# Reading a nanobody interface, mutation by mutation

The target is a DUF192 domain-containing protein from Coriobacteriaceae, possibly just one domain of it: MSFKYDIPCVATTRSGAEVPLSLRAAKTFRDKAIGYMGARSIAKFCGTVYSRGRSFHTLFMRIPVDVCWIGRFDPSNQSWPVVSLDASVAPWRILFAPRGAVGGIEVAPGTFTESDRPLLIRRLD

The starting binder is a 121-residue nanobody: QVQLQESGGGLVQPGGSLRLSCAASGRTDNAVFGSWFRQAPGKEREFVAVAIRFVPLTFYADSVQGRFTVSRDDAKNTVYLQMNSLKPEDTAVYYCAITVLDDNGIYKMYWGQGTQVTVSA

Folding the sequences together gives this model.
Amino acid sequence: MSFKYDIPCVATTRSGAEVPLSLRAAKTFRDKAIGYMGARSIAKFCGTVYSRGRSFHTLFMRIPVDVCWIGRFDPSNQSWPVVSLDASVAPWRILFAPRGAVGGIEVAPGTFTESDRPLLIRRLD
Amino acid sequence: QVQLQESGGGLVQPGGSLRLSCAASGRTDNAVFGSWFRQAPGKEREFVAVAIRFVPLTFYADSVQGRFTVSRDDAKNTVYLQMNSLKPEDTAVYYCAITVLDDNGIYKMYWGQGTQVTVSA
Repeated sequence: MSFKYDIPCVATTRSGAEVPLSLRAAKTFRDKAIGYMGARSIAKFCGTVYSRGRSFHTLFMRIPVDVCWIGRFDPSNQSWPVVSLDASVAPWRILFAPRGAVGGIEVAPGTFTESDRPLLIRRLD
Repeated sequence: QVQLQESGGGLVQPGGSLRLSCAASGRTDNAVFGSWFRQAPGKEREFVAVAIRFVPLTFYADSVQGRFTVSRDDAKNTVYLQMNSLKPEDTAVYYCAITVLDDNGIYKMYWGQGTQVTVSA
């Protein structure tokens, strides 16, 4: 199964590092419910943005995933603020949005570290 | 709240078939996943199969792929597991689980009490 990652982004981390990302948007109930269920890998620097969601899951997944919890998209800056990072979340977990988060971005595991977490993810298109 | 009751377990010879049922009662209109897990003696509970509501998509553990089929009957609020070509290593207690997305947008998982499947010559 392959995904179309058509949203170029850059994450800026606590240290100021810039990490390129290629995202897809979860638009349908199917996209949101399934996520990366059954996937054996996620392409490096690729992921999925869920602009709204109070709870995510890694149920039925085969691989871990990095979860960036995001606030509301800021159209003036073309960006999502990152509230927090759950790095390398194992399969078989149910996650709850922390205070201030309205959605999340799932990316390939090991994209970020908690010590140098992303603060902002900006769309480049 | 959701209450789950499994049925259809039993003793069967290798190569045989069984069909498990999981009847859900209570509020089920918000169910997203219907799934099966199993636990053999001395082992951790392991995933077997999942059916996703509203889409014709299912996932299976590698050990049962091609032999087991999970399905749903949403009118009866029931999840099924058809088990064919059974092997002694399929011997376990089989648990139904229903995952809901509640009115607050929170995922929750509910479990049945289990039904024994024994595959023995």

The site spans the target's helical F29, R30, A33 and I34, strand residues S55, F56, H57, I94 and F96, and loop residues including M37, R54, L59 and F60. Numbering runs sequentially along each chain, not by an antibody scheme. All structures and outcomes here come from computation, not measurement.

1. The binder's F59 (CDR2) rests on target M37 and G38, and its T99 (CDR3) on target L59. What does F59Q/T99Y do to predicted binding? Decline, and a large one. The model finds no reliable way to dock the variant. Losing a hydrophobic ring or crowding in a tyrosine could each be responsible.

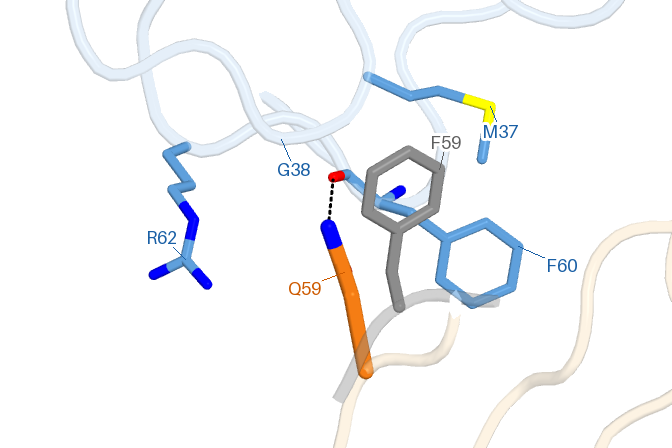
F59Q near target M37, G38, F60 and R62, with the old side chain gray, the new one orange and the target's residues blue. The close-ups each come from a single predicted structure, whose polar contacts are dashed; a bond that most other predictions lack is treated as absent in the text.

2. The binder's I52 (CDR2) lies against target I34 and M37, while its M109 (CDR3) has no consistent contact. Does I52H/M109F improve predicted binding? No, it is far worse, again without a trustworthy docked structure. A polar histidine may suit that greasy patch poorly, though M109F could also contribute.

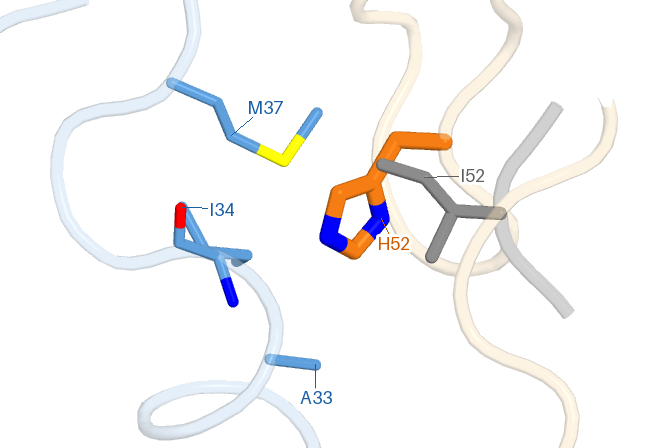
I52H near target A33, I34 and M37.

3. The binder's F33 (CDR1) sits among target A33, M37, H57 and F60, and its V55 (CDR2) touches target R30. Is F33Y/V55T predicted to bind more strongly or more weakly? More strongly, and both mutations carry forward. Y33 keeps the ring's packing and adds hydrogen bonds to target H57 and the backbone of A33, while T55 still touches R30. The tyrosine hydroxyl is the likelier cause, though it is not tested alone.

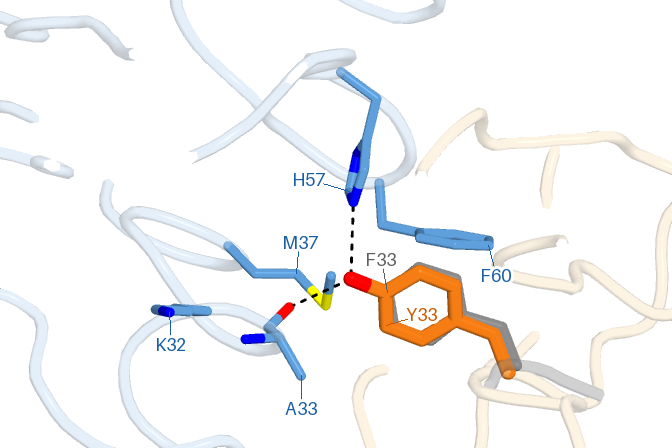
F33Y among target K32, A33, M37, H57 and F60.

4. In CDR3, the binder's N104 grazes target R54. Its Y107 makes a backbone hydrogen bond to target S55 and lies along S55, F56 and H57. What is the predicted effect of N104D/Y107W? Improvement, so both mutations stay. D104 makes a backbone hydrogen bond to R54, and W107 keeps the tyrosine's contacts while adding a hydrogen bond to the S55 backbone. The pair probably fastens CDR3 more firmly to the target's strand.

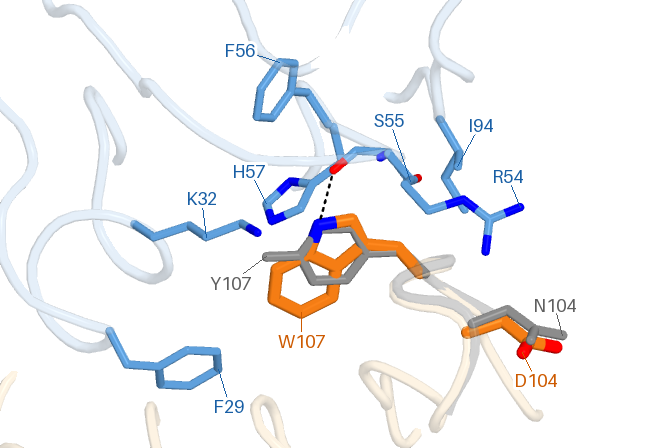
Y107W and N104D, with target R54, S55, F56 and H57 among the residues drawn.

5. The binder's V50 (CDR2) touches target F60, and its I106 (CDR3) touches target R54 and F96. Does V50L/I106M raise predicted binding? No, it falls sharply. L50 additionally reaches target M37 and M106 reaches S55, but the binder's Y60 loses a backbone hydrogen bond to target R62. Extra bulk may be nudging the binder out of position.

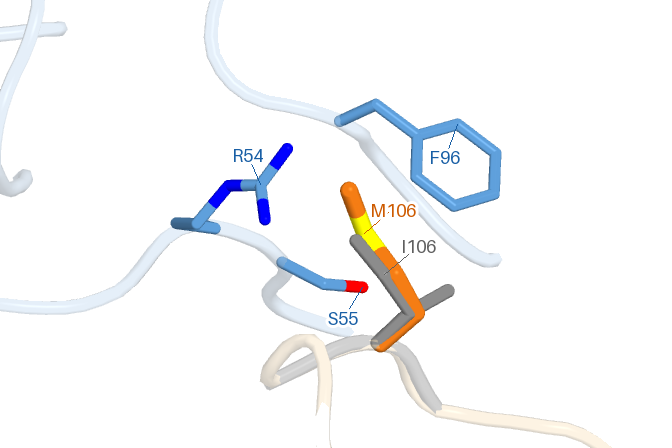
I106M beside target R54, S55 and F96.

6. The binder's V32 (CDR1) and F54 (CDR2) both lean on target F29. Stronger or weaker: what is the prediction for V32A/F54L? Weaker. A32 hardly reaches F29, and L54 trades that contact for a backbone hydrogen bond to target R30. The binder's L101 also leaves F29, so the smaller side chains probably leave this ring poorly covered.

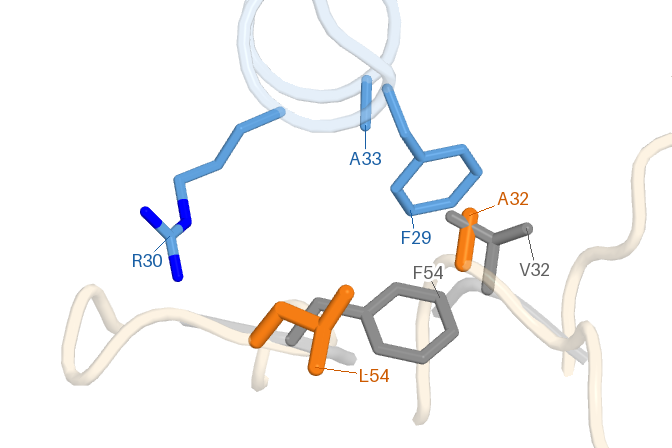
V32A and F54L near target F29, R30 and A33.

7. The binder's D104 hydrogen-bonds to target R54, and its W107 bonds to target S55 while lying along S55, F56 and H57. How would one word sum up predicted binding for D104N/W107F? Decline. N104 keeps the backbone bond to R54. F107 keeps the packing and adds target I94, but loses both bonds to S55. That points toward position 107, although the charge lost at 104 may matter too.

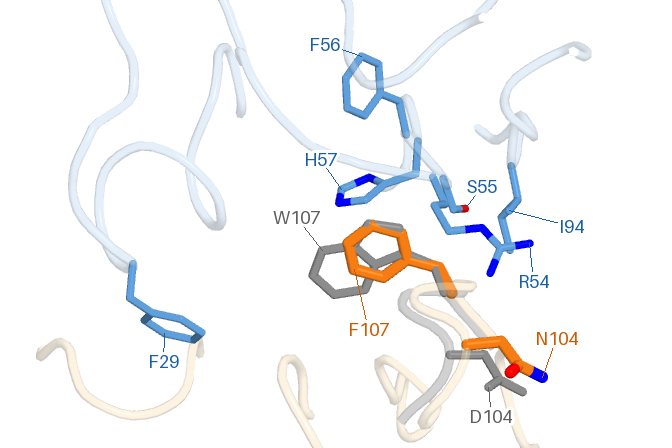
W107F and D104N, with target R54, S55, F56, H57 and I94 among the residues drawn.

8. The binder's L57 (CDR2) touches target I34, and its T99 now only brushes target L59 and F60. Is L57I/T99I predicted to bind better? No, about the same, so neither mutation is kept. I57 still meets I34, and I99 settles against L59 and F60. Any gain may be offset elsewhere, as the binder's Y60 loses its bond to target R62 and its L101 leaves target F29.

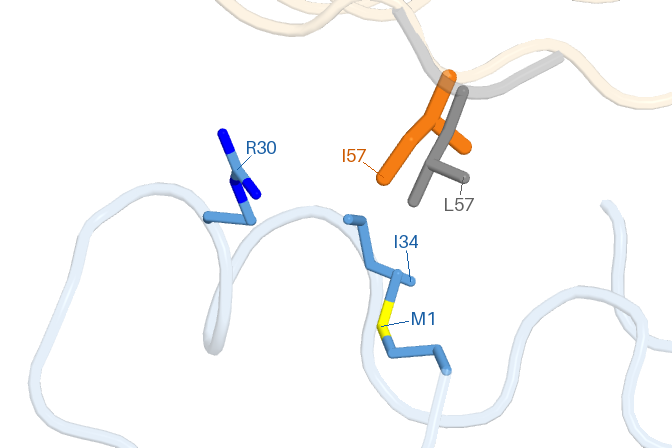
L57I near target M1, R30 and I34.

9. L57D/T99V changes the same binder residues, the leucine on target I34 and the threonine just short of target L59 and F60. Is predicted binding stronger or weaker? Stronger, and this becomes the best design so far. D57 keeps I34 and forms a salt bridge with target R30, while V99 fits against L59 and F60. The binder's I52 and F59 also pick up I34. Since I99 made similar contacts with no net gain, the salt bridge is the more plausible driver, but neither mutation is isolated.

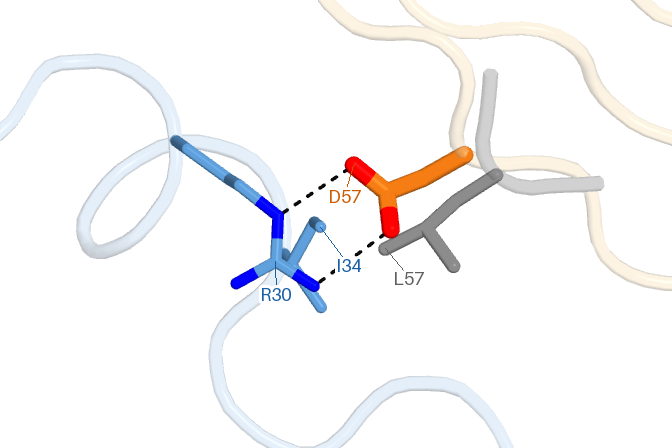
L57D beside target R30 and I34.

10. The binder's S35 (CDR1) touches target F60, and its R53 (CDR2) skims target F29. What does S35T/R53Y bring for predicted binding? A steep decline. T35 still touches F60, but Y53 finds no lasting partner. The binder's framework F37 loses F60, and its D57 no longer packs against target R30. Even one added methyl group may crowd F60, though R53Y could share the blame.

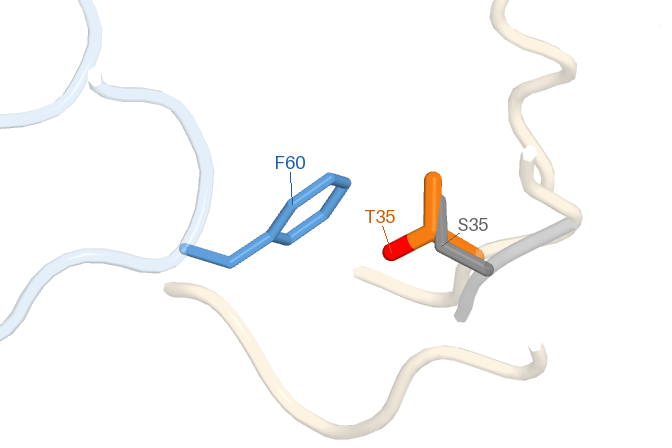
S35T next to target F60.

11. The binder's Y33 hydrogen-bonds to target A33 and H57, and its V50 sits against target F60. Does Y33F/V50D help predicted binding? No, it drops a long way. F33 keeps the packing without the hydrogen bonds, and D50 puts a charge against F60, which loses contact with the binder's F37 and V99. Both changes are plausibly costly, since burying an unpaired carboxylate is usually unfavorable.

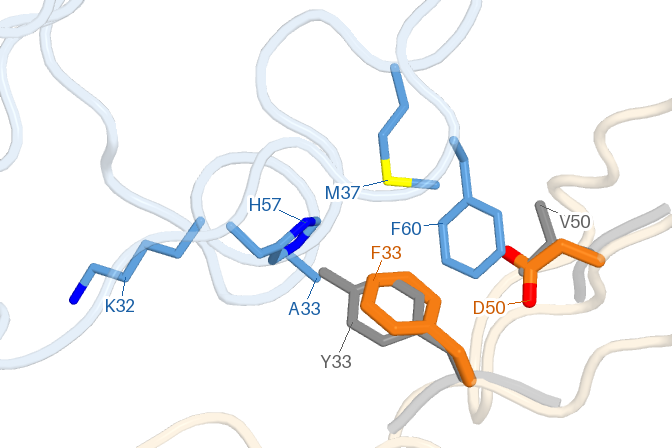
Y33F and V50D near target K32, A33, M37, H57 and F60.

12. The binder's T55 touches target R30, and its G105 (CDR3) lies at the edge of target R54 and S55. Does T55F/G105I come out stronger or weaker in the prediction? Weaker. F55 meets R30 and I105 meets R54, but their neighbors suffer. The binder's F54 leaves target F29, its D57 stops packing on R30, and its D104 loses the bond to R54. The larger side chains may distort both loops.

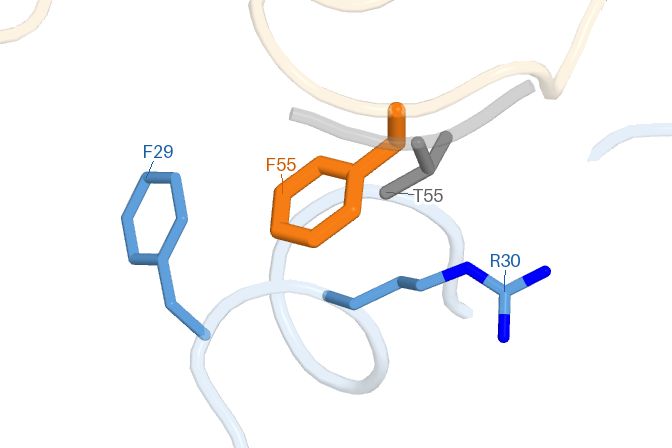
T55F near target F29 and R30.

13. The binder's S35 touches target F60, and its F59 now covers target I34, M37 and G38. What follows for predicted binding with S35I/F59L? Decline. L59 keeps M37 and G38 but misses I34. I35 touches F60, and the binder's F37 loses that contact, just as with T35. This suggests there is little room at position 35.

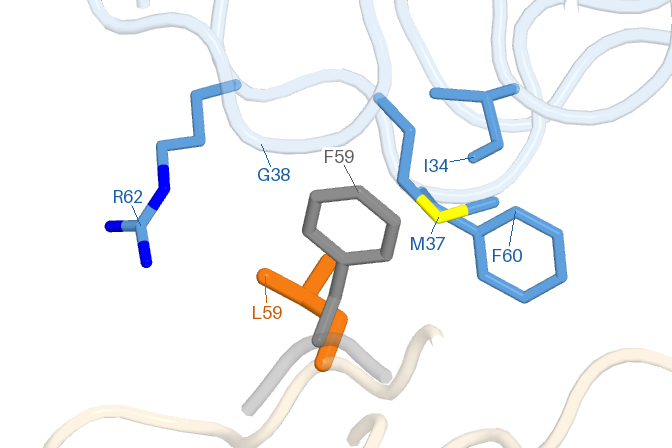
F59L near target I34, M37, G38, F60 and R62.

14. The binder's V32 rests on target F29, and its V50 on target F60. Is V32F/V50F expected to bind better? No, much worse. F32 holds no stable contact. F50 reaches target M37 as well as F60, but the binder's Y33 loses both its packing and its hydrogen bond with target H57. A ring at position 50 may push the tyrosine aside.

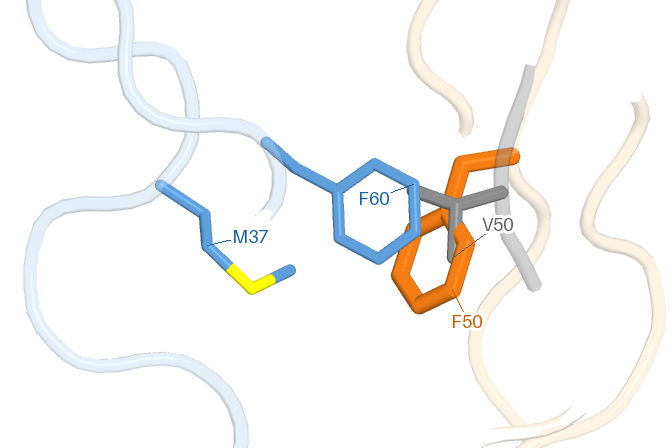
V50F beside target M37 and F60.

15. The binder's I52 touches target I34, and its F59 spans target I34, M37 and G38. Stronger or weaker for I52V/F59M, going by the prediction? Neither: it is about equal, and the mutations are not kept. V52 touches I34 and M37, while M59 keeps M37 and G38 and exchanges I34 for target F60. The hydrophobic contacts seem simply to be redistributed.

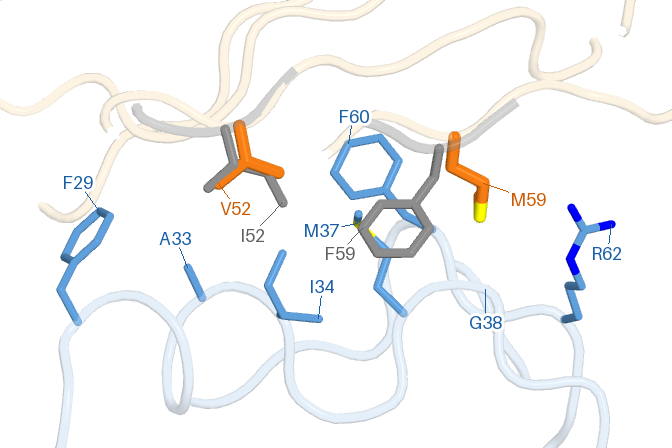
F59M and I52V, with target I34, M37, G38 and F60 among the residues drawn.

The best design overall comes from trial 9 and carries F33Y/V55T/L57D/T99V/N104D/Y107W. It has a confidently modelled interface and is predicted to bind far better than the starting nanobody.

Its sequence is: QVQLQESGGGLVQPGGSLRLSCAASGRTDNAVYGSWFRQAPGKEREFVAVAIRFTPDTFYADSVQGRFTVSRDDAKNTVYLQMNSLKPEDTAVYYCAIVVLDDDGIWKMYWGQGTQVTVSA

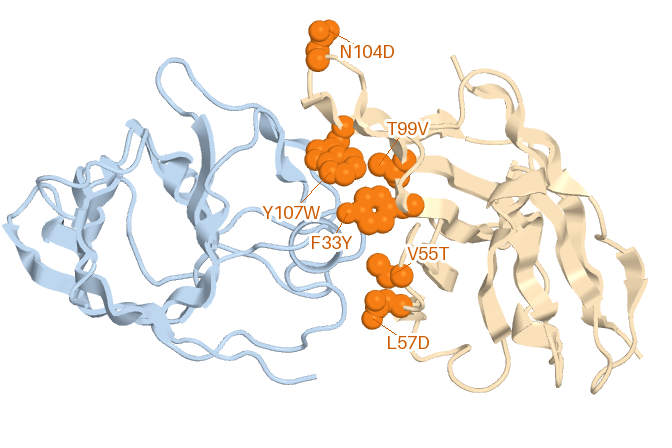
The final complex, with the target pale blue, the binder pale orange and the side chains that differ from the start as orange spheres.

So what does this target want? With every mutation tested in a pair, these are inferences. The predictions favor a snug hydrophobic seat for target F60, built from the binder's F37, F47, V50 and V99, with a small serine at 35. Beside it, they favor binder Y33, which both packs and hydrogen-bonds to target A33 and H57, and binder W107, which does the same along the strand at target S55, with D104 nearby.

At the helix, the predictions favor binder V32 and F54 covering target F29, an aspartate at binder 57 facing target R30, and a compact residue at 55. Nonpolar side chains at binder 52 and 59 suit target I34 and M37, with some freedom of shape. The framework's D62 forms salt bridges with target R40 and R62, though no trial tests it.

The predictions argue against bulk or charge at binder 50, larger residues at 35, polar residues at 52 or 59, and phenylalanine in place of the hydrogen-bonding rings at 33 and 107.